Mutational analysis of a minibinder for a Synechococcus excisionase

The target is an excisionase family protein from an unclassified Synechococcus, or possibly one domain of it.

Target sequence: MSTTTPGLWVSTQHMAELLGIHRVTLQRLKKGGFFRGGHHFRMANPLAPRSNTVWHQQGVLLRVDTP

Starting binder: MPPPPPPDDDDDDSDAELAAAAASLSPDEQLVNAALDEDPRGVFAFIRDFLRTNPGASLSDLLPPIARYVLAKRREAA

Structure prediction before any mutation:
Amino acid sequence: MSTTTPGLWVSTQHMAELLGIHRVTLQRLKKGGFFRGGHHFRMANPLAPRSNTVWHQQGVLLRVDTP
Amino acid sequence: MPPPPPPDDDDDDSDAELAAAAASLSPDEQLVNAALDEDPRGVFAFIRDFLRTNPGASLSDLLPPIARYVLAKRREAA
């Protein structure tokens, strides 16, 4: 139940709204390797076979600002 | 012991599902999506600046300005 990255973890829809993009666009970026698993996103329940994804709000915002 | 999230509400689609969903997006959303493939940093910088100067803007308020930015970007790249 512990996270390795402190901060607020939000749903994909909430994270897409914070970024100003559609959730499908955010998921395409994730699948394309723009974000790092365990760092920017993780499964909400890693024991579930199809757990929904949660996103580290501050980490994702920092990633998109990184040159 | 918290219950696991329901699998039917999974937002982690397959590549085929993402491609189909991307094709059903509005024209503005499709332009933003494609531009992020080309220049994700530039597009995100525009979005973040827009949200900072327009607090309370909704996703639908953002799409026309982002689409115009993306189209201008594409004209420069062509």

All structures and changes in binding described here are computed predictions, not measurements.

The first step puts glutamine in place of the binder's Pro4 and serine in place of Val32, and the design scores level with the start, which remains the incumbent. Position 4, in the N-terminal loop, has no steady contact in either form. Val32, in helix 2, only grazes the target's Ile21, so little is apparently lost when serine withdraws.

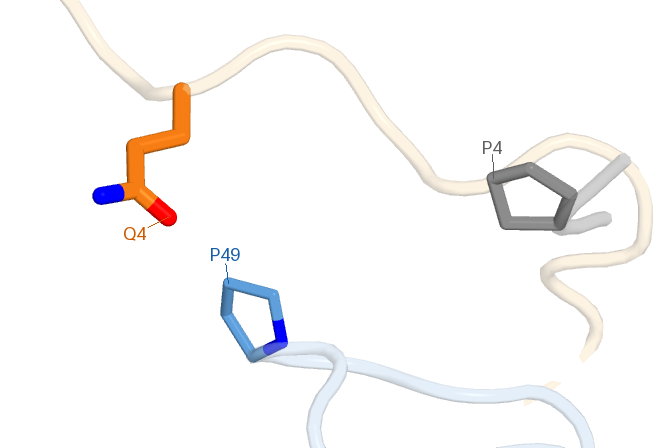
Glutamine in place of Pro4 near target Pro49, with the old binder laid onto the new pose and, as in all close-ups, the old side chain gray, the new one orange and target residues blue. In every panel, a dashed line is a polar contact in that particular model; the text goes by what most predictions agree on, which may be fewer bonds.

With isoleucine in place of Phe44 and aspartate in place of Arg48, both in helix 3, the design outperforms the start in silico and becomes the incumbent. The pose shifts. Phe44 lies against the target's Leu19, Ile21, Leu29, Phe34 and Val64, whereas the smaller isoleucine rests on Gly32, Gly33 and Phe34. Reversing the charge at position 48 exchanges a salt bridge to target Asp65 for one to Arg63. Binder Glu29 also gains hydrogen bonds to target Thr25 and the His22 backbone, so the benefit may lie in the new seating as a whole.

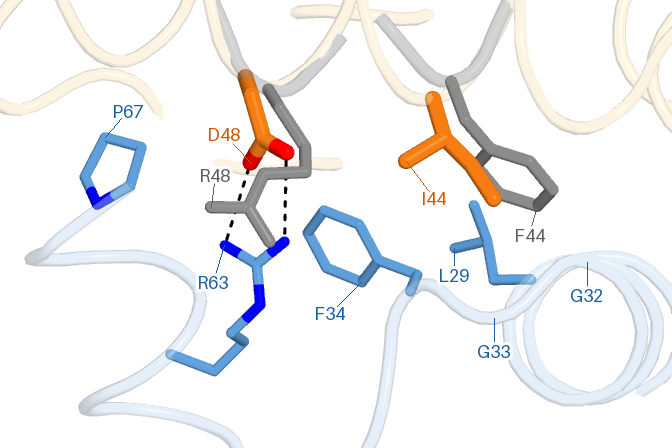
Isoleucine in place of Phe44 and aspartate in place of Arg48 near target Gly32, Gly33, Phe34 and Arg63, with the old binder laid onto the new pose.

Arginine in place of Ser60 and alanine in place of Leu62, in helix 4, have a positive predicted effect, and both are carried forward. Arg60 keeps serine's contact with target Gly20 and adds a backbone-to-backbone hydrogen bond with Leu19. That bond needs no particular side chain, which suggests a small adjustment of the helix. Position 62 is off the interface before and after, but its contribution cannot be separated.

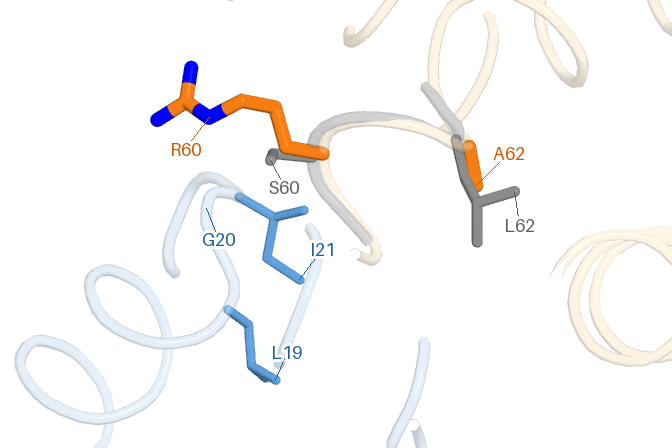
Arginine in place of Ser60 and alanine in place of Leu62, with target Leu19, Gly20 and Ile21.

Glycine in place of Pro5 and serine in place of Asn33 leave the score essentially unchanged, and the incumbent stands. Position 5 stays clear of the target. In helix 2, Asn33 packs against and hydrogen bonds to target Thr25 and Arg28, while the shorter serine bonds only to Arg28, which seems to suffice.

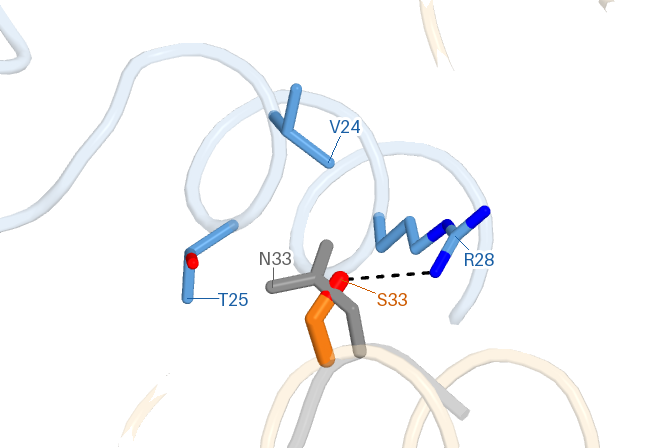
Serine in place of Asn33, with target Val24, Thr25 and Arg28.

Prolines in place of Asp8 and Asp9 are likewise neutral and are not retained. Neither aspartate has a steady partner, and Pro8 merely brushes target Arg50. This part of the loop appears to tolerate both stiffening and loss of charge.

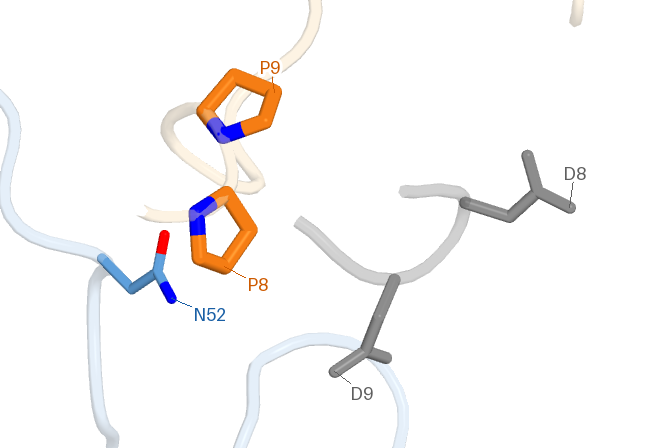
Prolines in place of Asp8 and Asp9 near target Asn52, with the old binder laid onto the new pose.

The next step, phenylalanine in place of Ser24 and tyrosine in place of Leu59, scores far below the incumbent. Position 24, in helix 1, loses only a faint contact with target His22. Leu59, in helix 4, fits against the target's hydrophobic Leu19, Ile21 and Val64; tyrosine trades Leu19 for Leu29, and the neighboring Arg60 loses its backbone bond. A bulky ring with a hydroxyl may fit this patch poorly, although the phenylalanine could share the blame.

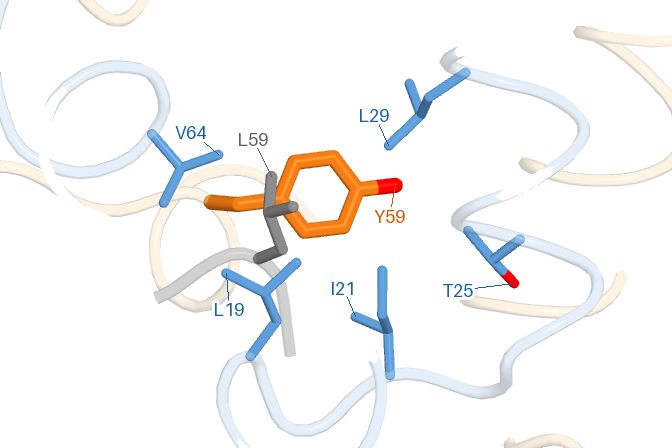
Tyrosine in place of Leu59, with target Leu19, Ile21, Leu29 and Val64.

Glutamate in place of Asp8, with histidine in place of Arg60, performs on a par with the incumbent and does not replace it. Glu8 reaches target Arg50. His60 preserves arginine's contacts and adds a hydrogen bond to the backbone of target Gly20, without evident benefit.

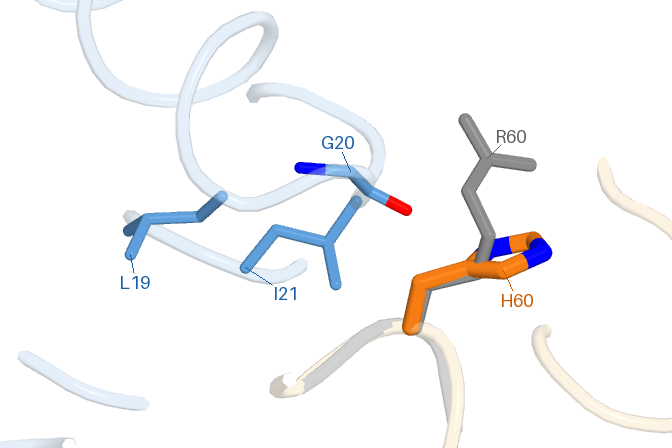
Histidine in place of Arg60, with target Leu19, Gly20 and Ile21.

Lysine in place of Pro5 and glutamate in place of Arg60 also have no appreciable predicted effect. Lys5 finds no partner, while Glu60 stays on target Gly20 but lacks the backbone bond to Leu19. Neither that bond nor a positive charge therefore seems essential at position 60, though the incumbent keeps its arginine.

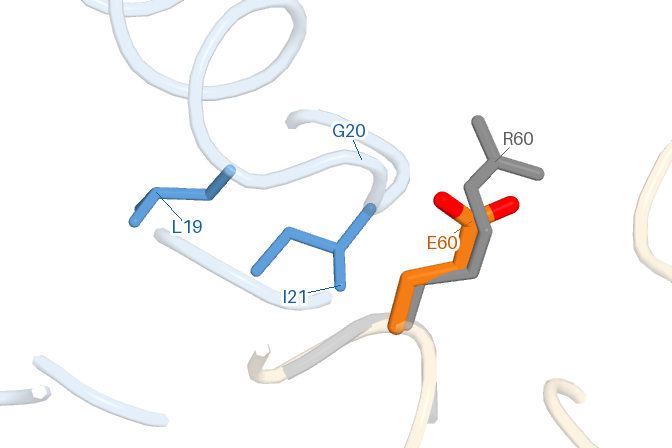
Glutamate in place of Arg60, with target Leu19, Gly20 and Ile21.

Leucine in place of Pro5 and leucine in place of Asp48 tie with the incumbent, which is retained. Leu5 only skims target Ala44 and Asn52. Leu48 gives up the salt bridge to target Arg63, keeps Pro67 and reaches Phe34, so hydrophobic packing may compensate for the lost ion pair.

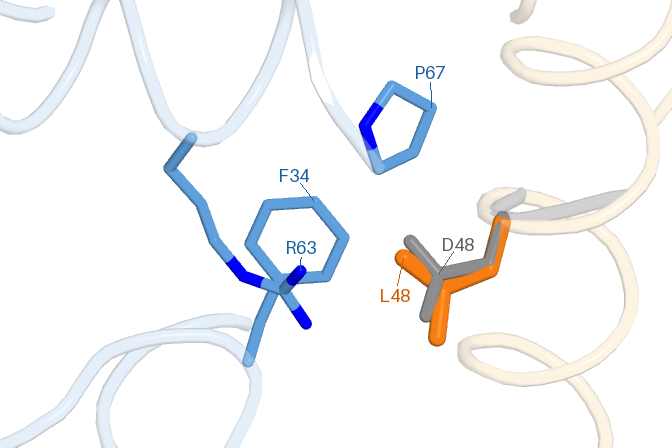
Leucine in place of Asp48, with target Phe34, Arg63 and Pro67.

A design with histidine in place of Leu25 and glutamate in place of Asn33 is inferior by the score. His25, in the loop before helix 2, meets target His22 and Val24 as leucine does, but with a more polar surface. Glu33 hydrogen bonds to target Thr25 and no longer to Arg28, while binder Glu29 loses its own bond to Thr25 and Arg60 its bond to Leu19. Competition between the glutamates and poorer packing at position 25 are both plausible causes.

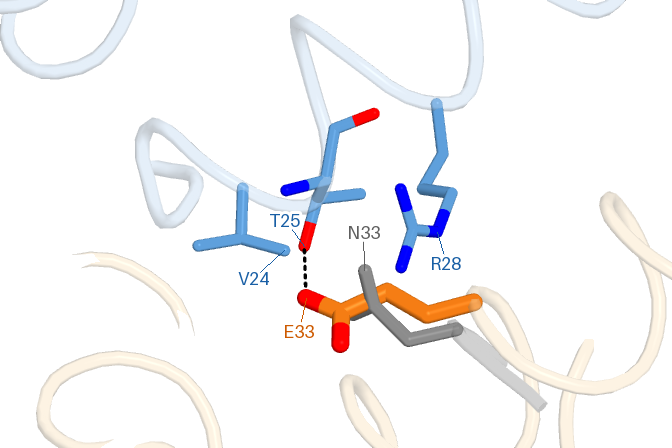
Glutamate in place of Asn33, with target Val24, Thr25 and Arg28.

Asparagine in place of Asp9 and threonine in place of Asp13 score about the same as the incumbent and are set aside. Asn9 makes glancing contact with target Asn52. Thr13 exchanges a salt bridge with target Arg23 for packing on Val24, which binder Leu18 vacates. An ion pair from a flexible loop may be worth little.

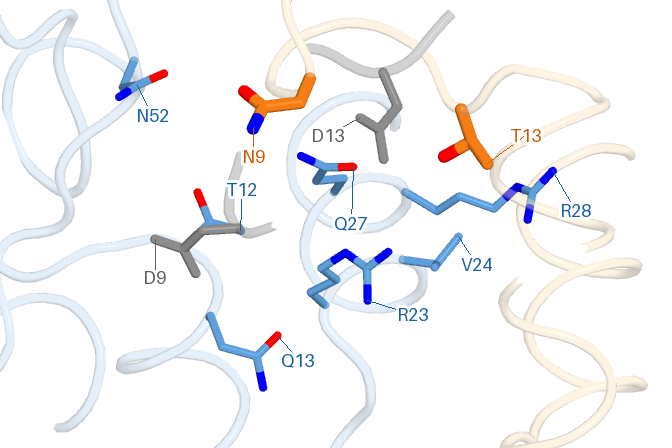
Threonine in place of Asp13 and asparagine in place of Asp9, with target Arg23, Val24 and Asn52.

For tyrosine in place of Pro40 and tyrosine in place of Leu51, both in helix 3, the predicted effect is strongly negative. Pro40 sits compactly on target Gly32, whereas Tyr40 extends to hydrogen bond with the backbone of Leu29, Gly33 and Phe34. Tyr51 keeps target Val64 but moves from Pro67 to Asp65, and binder Ile44 loses target Gly33. Despite the new bonds, one or both rings may be too large for the helix to seat well.

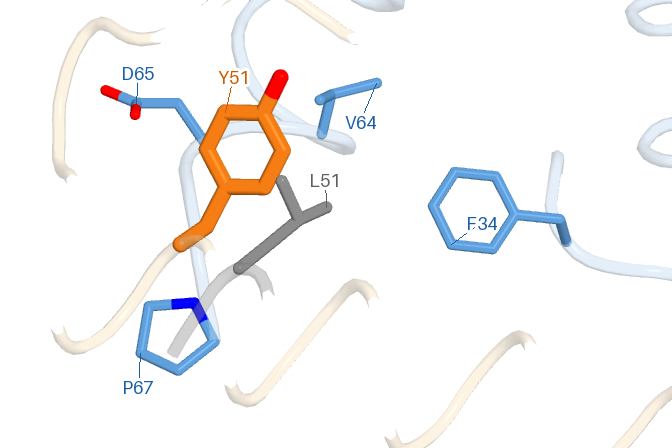
Tyrosine in place of Leu51, with target Phe34, Val64, Asp65 and Pro67.

Arginine in place of Ser24 and lysine in place of Asp37 score above the incumbent, and this design takes over. Arg24 has no steady contact. In helix 2, Asp37 scarcely reaches target Arg28, while lysine packs against it despite their like charges. That arginine leaves binder Asn33 and gains a salt bridge and a backbone hydrogen bond with binder Asp15, and the backbone of binder Asp13 bonds to target Gln27. The local contacts explain the gain poorly; it may come from this closer engagement around the start of helix 1.

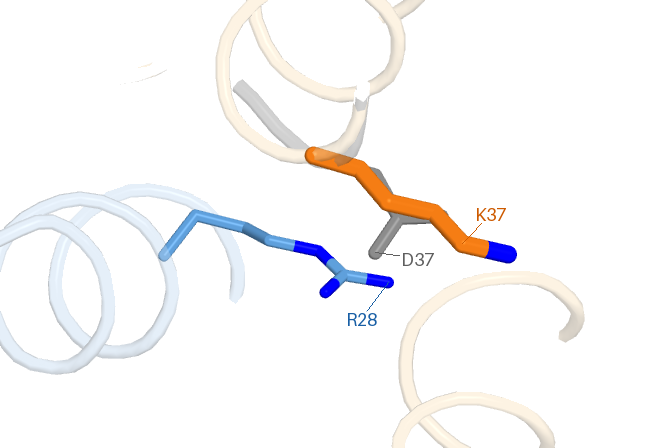
Lysine in place of Asp37, with target Arg28.

With methionine in place of Leu36 and isoleucine in place of Arg60, the design underperforms badly in silico. Met36, in helix 2, keeps leucine's contacts with target Arg28 and Leu29 and spreads onto Gly32, which binder Ile44 loses. Ile60 retains target Gly20 without the backbone bond to Leu19. Glutamate lacks that bond too at no apparent cost, so crowding by methionine or the poor fit of a β-branched hydrophobic residue at position 60 is a likelier cause.

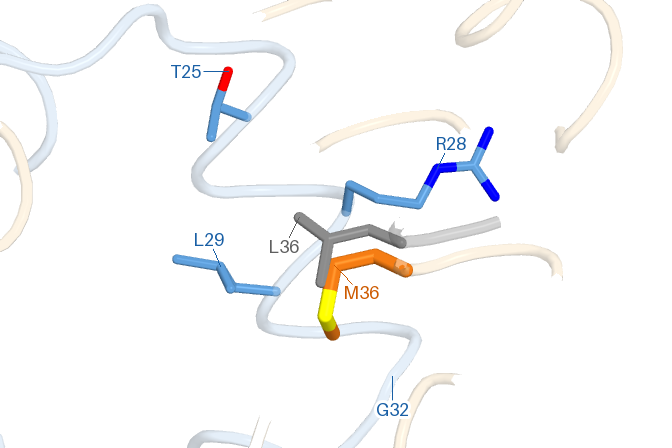
Methionine in place of Leu36, with target Arg28, Leu29 and Gly32.

Glycine in place of Asp11 and alanine in place of Glu76 make no real difference to the score, and the incumbent holds. Asp11 packs against target Asn52 and Thr53 and hydrogen bonds to the latter, while glycine just grazes Gln27. These loop contacts thus look dispensable. Position 76, in helix 4, never engages the target.

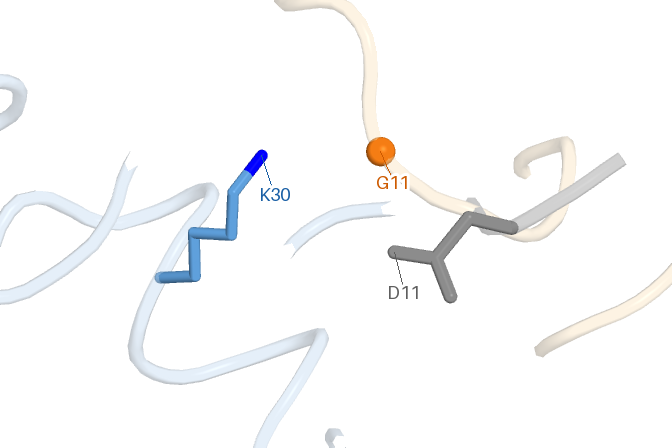
Glycine in place of Asp11 near target Lys30, with the old binder laid onto the new pose.

Glycine in place of Asp11, now with proline in place of Asp9, is again neutral and not adopted. Pro9 loses a marginal contact with target Arg50, and Gly11 only brushes Asn52. Binder Asp12 takes up a hydrogen bond to target Thr53, suggesting that neighboring aspartates can deputize for one another.

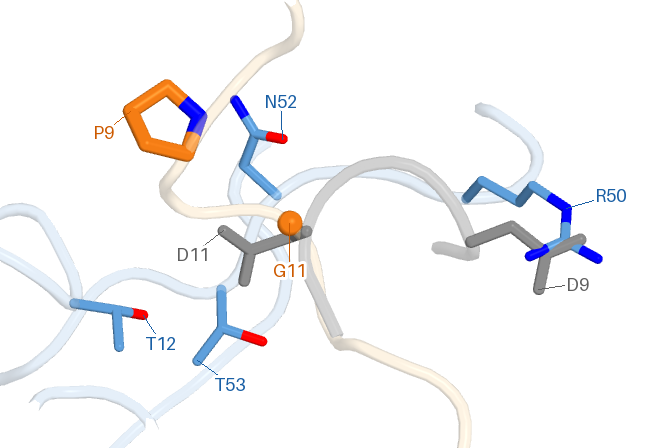
Glycine in place of Asp11 and proline in place of Asp9, with target Arg50, Asn52 and Thr53.

Tryptophan in place of Asp8 and asparagine in place of Asp11 match the incumbent in silico without displacing it. Trp8 makes only slight contact with target Met43. Asn11 leaves target Thr53 to lie along Arg50, Ser51 and Asn52 and bond to the Arg50 backbone. The loop seems to have several equivalent arrangements.

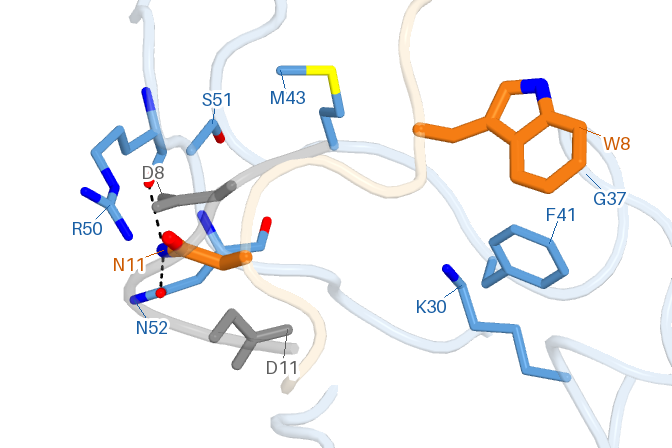
Asparagine in place of Asp11 and tryptophan in place of Asp8, with target Met43, Arg50, Ser51 and Asn52.

Glutamine in place of Leu25 and asparagine in place of Leu51 are greatly inferior by the score. Gln25 still meets target His22, and Asn51 still meets target Val64 and Pro67, adding a hydrogen bond to the Val64 backbone. Several contacts of the acidic loop are also lost or rearranged. The partners of the mutated residues persist, but amides probably make poor substitutes for leucine, since burying them means shedding bound water.

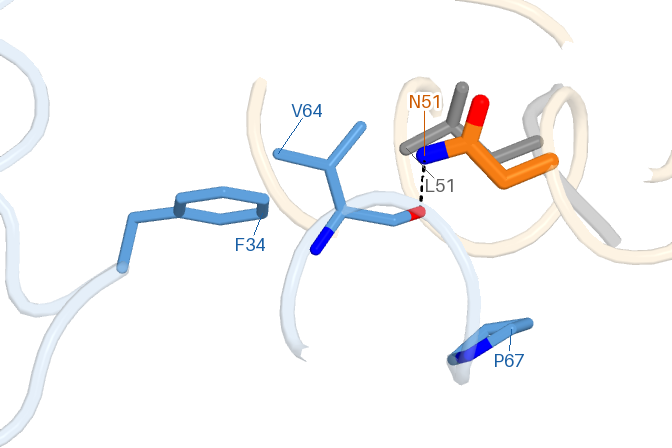
Asparagine in place of Leu51, with target Phe34, Val64 and Pro67.

Glutamine in place of Glu29 and arginine in place of Pro40 have a large negative predicted effect. Glu29, in helix 2, hydrogen bonds to target Thr25 and the His22 backbone, whereas the uncharged glutamine bonds instead to the Gly20 backbone. Arg40 remains on target Gly32 but brings its positive charge close to Lys31, and binder Asp12, Asp13 and Asp15 each lose a polar contact. Either the lost carboxylate or the repulsion could be responsible.

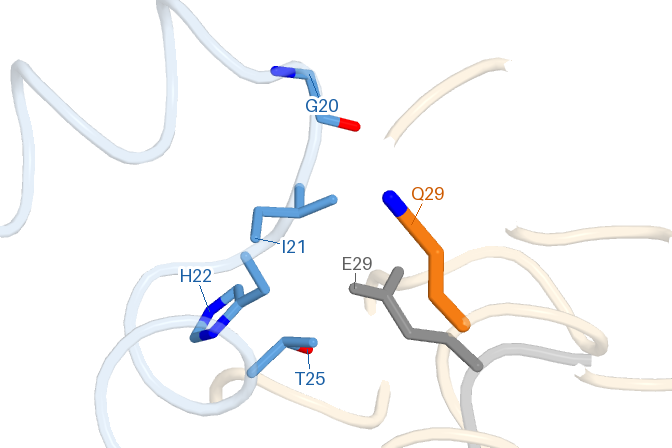
Glutamine in place of Glu29, with target Gly20, Ile21, His22 and Thr25.

The best design overall is the incumbent carrying Arg24, Lys37, Ile44, Asp48, Arg60 and Ala62. It scores far above the start, and its predicted interface is confident.

Final binder: MPPPPPPDDDDDDSDAELAAAAARLSPDEQLVNAALKEDPRGVIAFIDDFLRTNPGASLRDALPPIARYVLAKRREAA

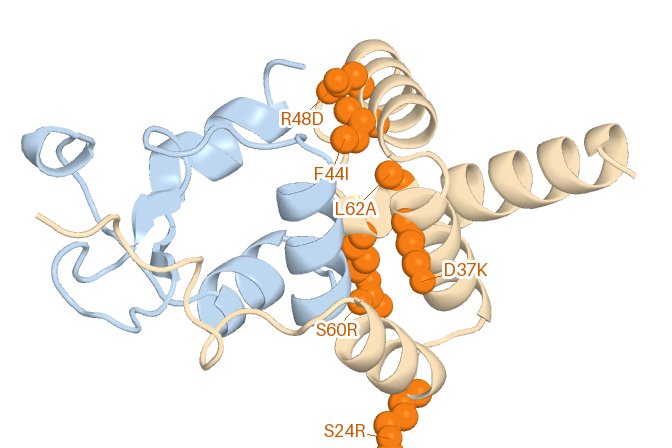
The whole final complex, with the target pale blue, the binder pale orange and side chains that differ from the start as orange spheres.

The predictions favor a binder that covers the target's nonpolar surface with aliphatic side chains of moderate size: Leu59 on target Leu19, Ile21 and Val64, Leu51 on Val64 and Pro67, Leu36 on Arg28 and Leu29, and Leu25 on His22. Over the target's stretch from Gly32 to Phe34 they favor the compact Pro40 and Ile44. The main polar contacts are binder Glu29 with target His22 and Thr25, and binder Asp15, alongside Lys37, with target Arg28. Because the mutations come in pairs, these individual preferences remain inferences.

There is more freedom at binder position 48, which accepts aspartate or leucine, at 33, which accepts asparagine or serine, and at 60, which accepts arginine, histidine or glutamate. The N-terminal loop tolerates every substitution tried. The predictions argue against tyrosine at 40, 51 or 59, polar residues at 25 or 51, methionine at 36 combined with isoleucine at 60, and removal of the charge at 29 combined with arginine at 40. On this target, added hydrogen bonds do not appear to make up for disturbed packing.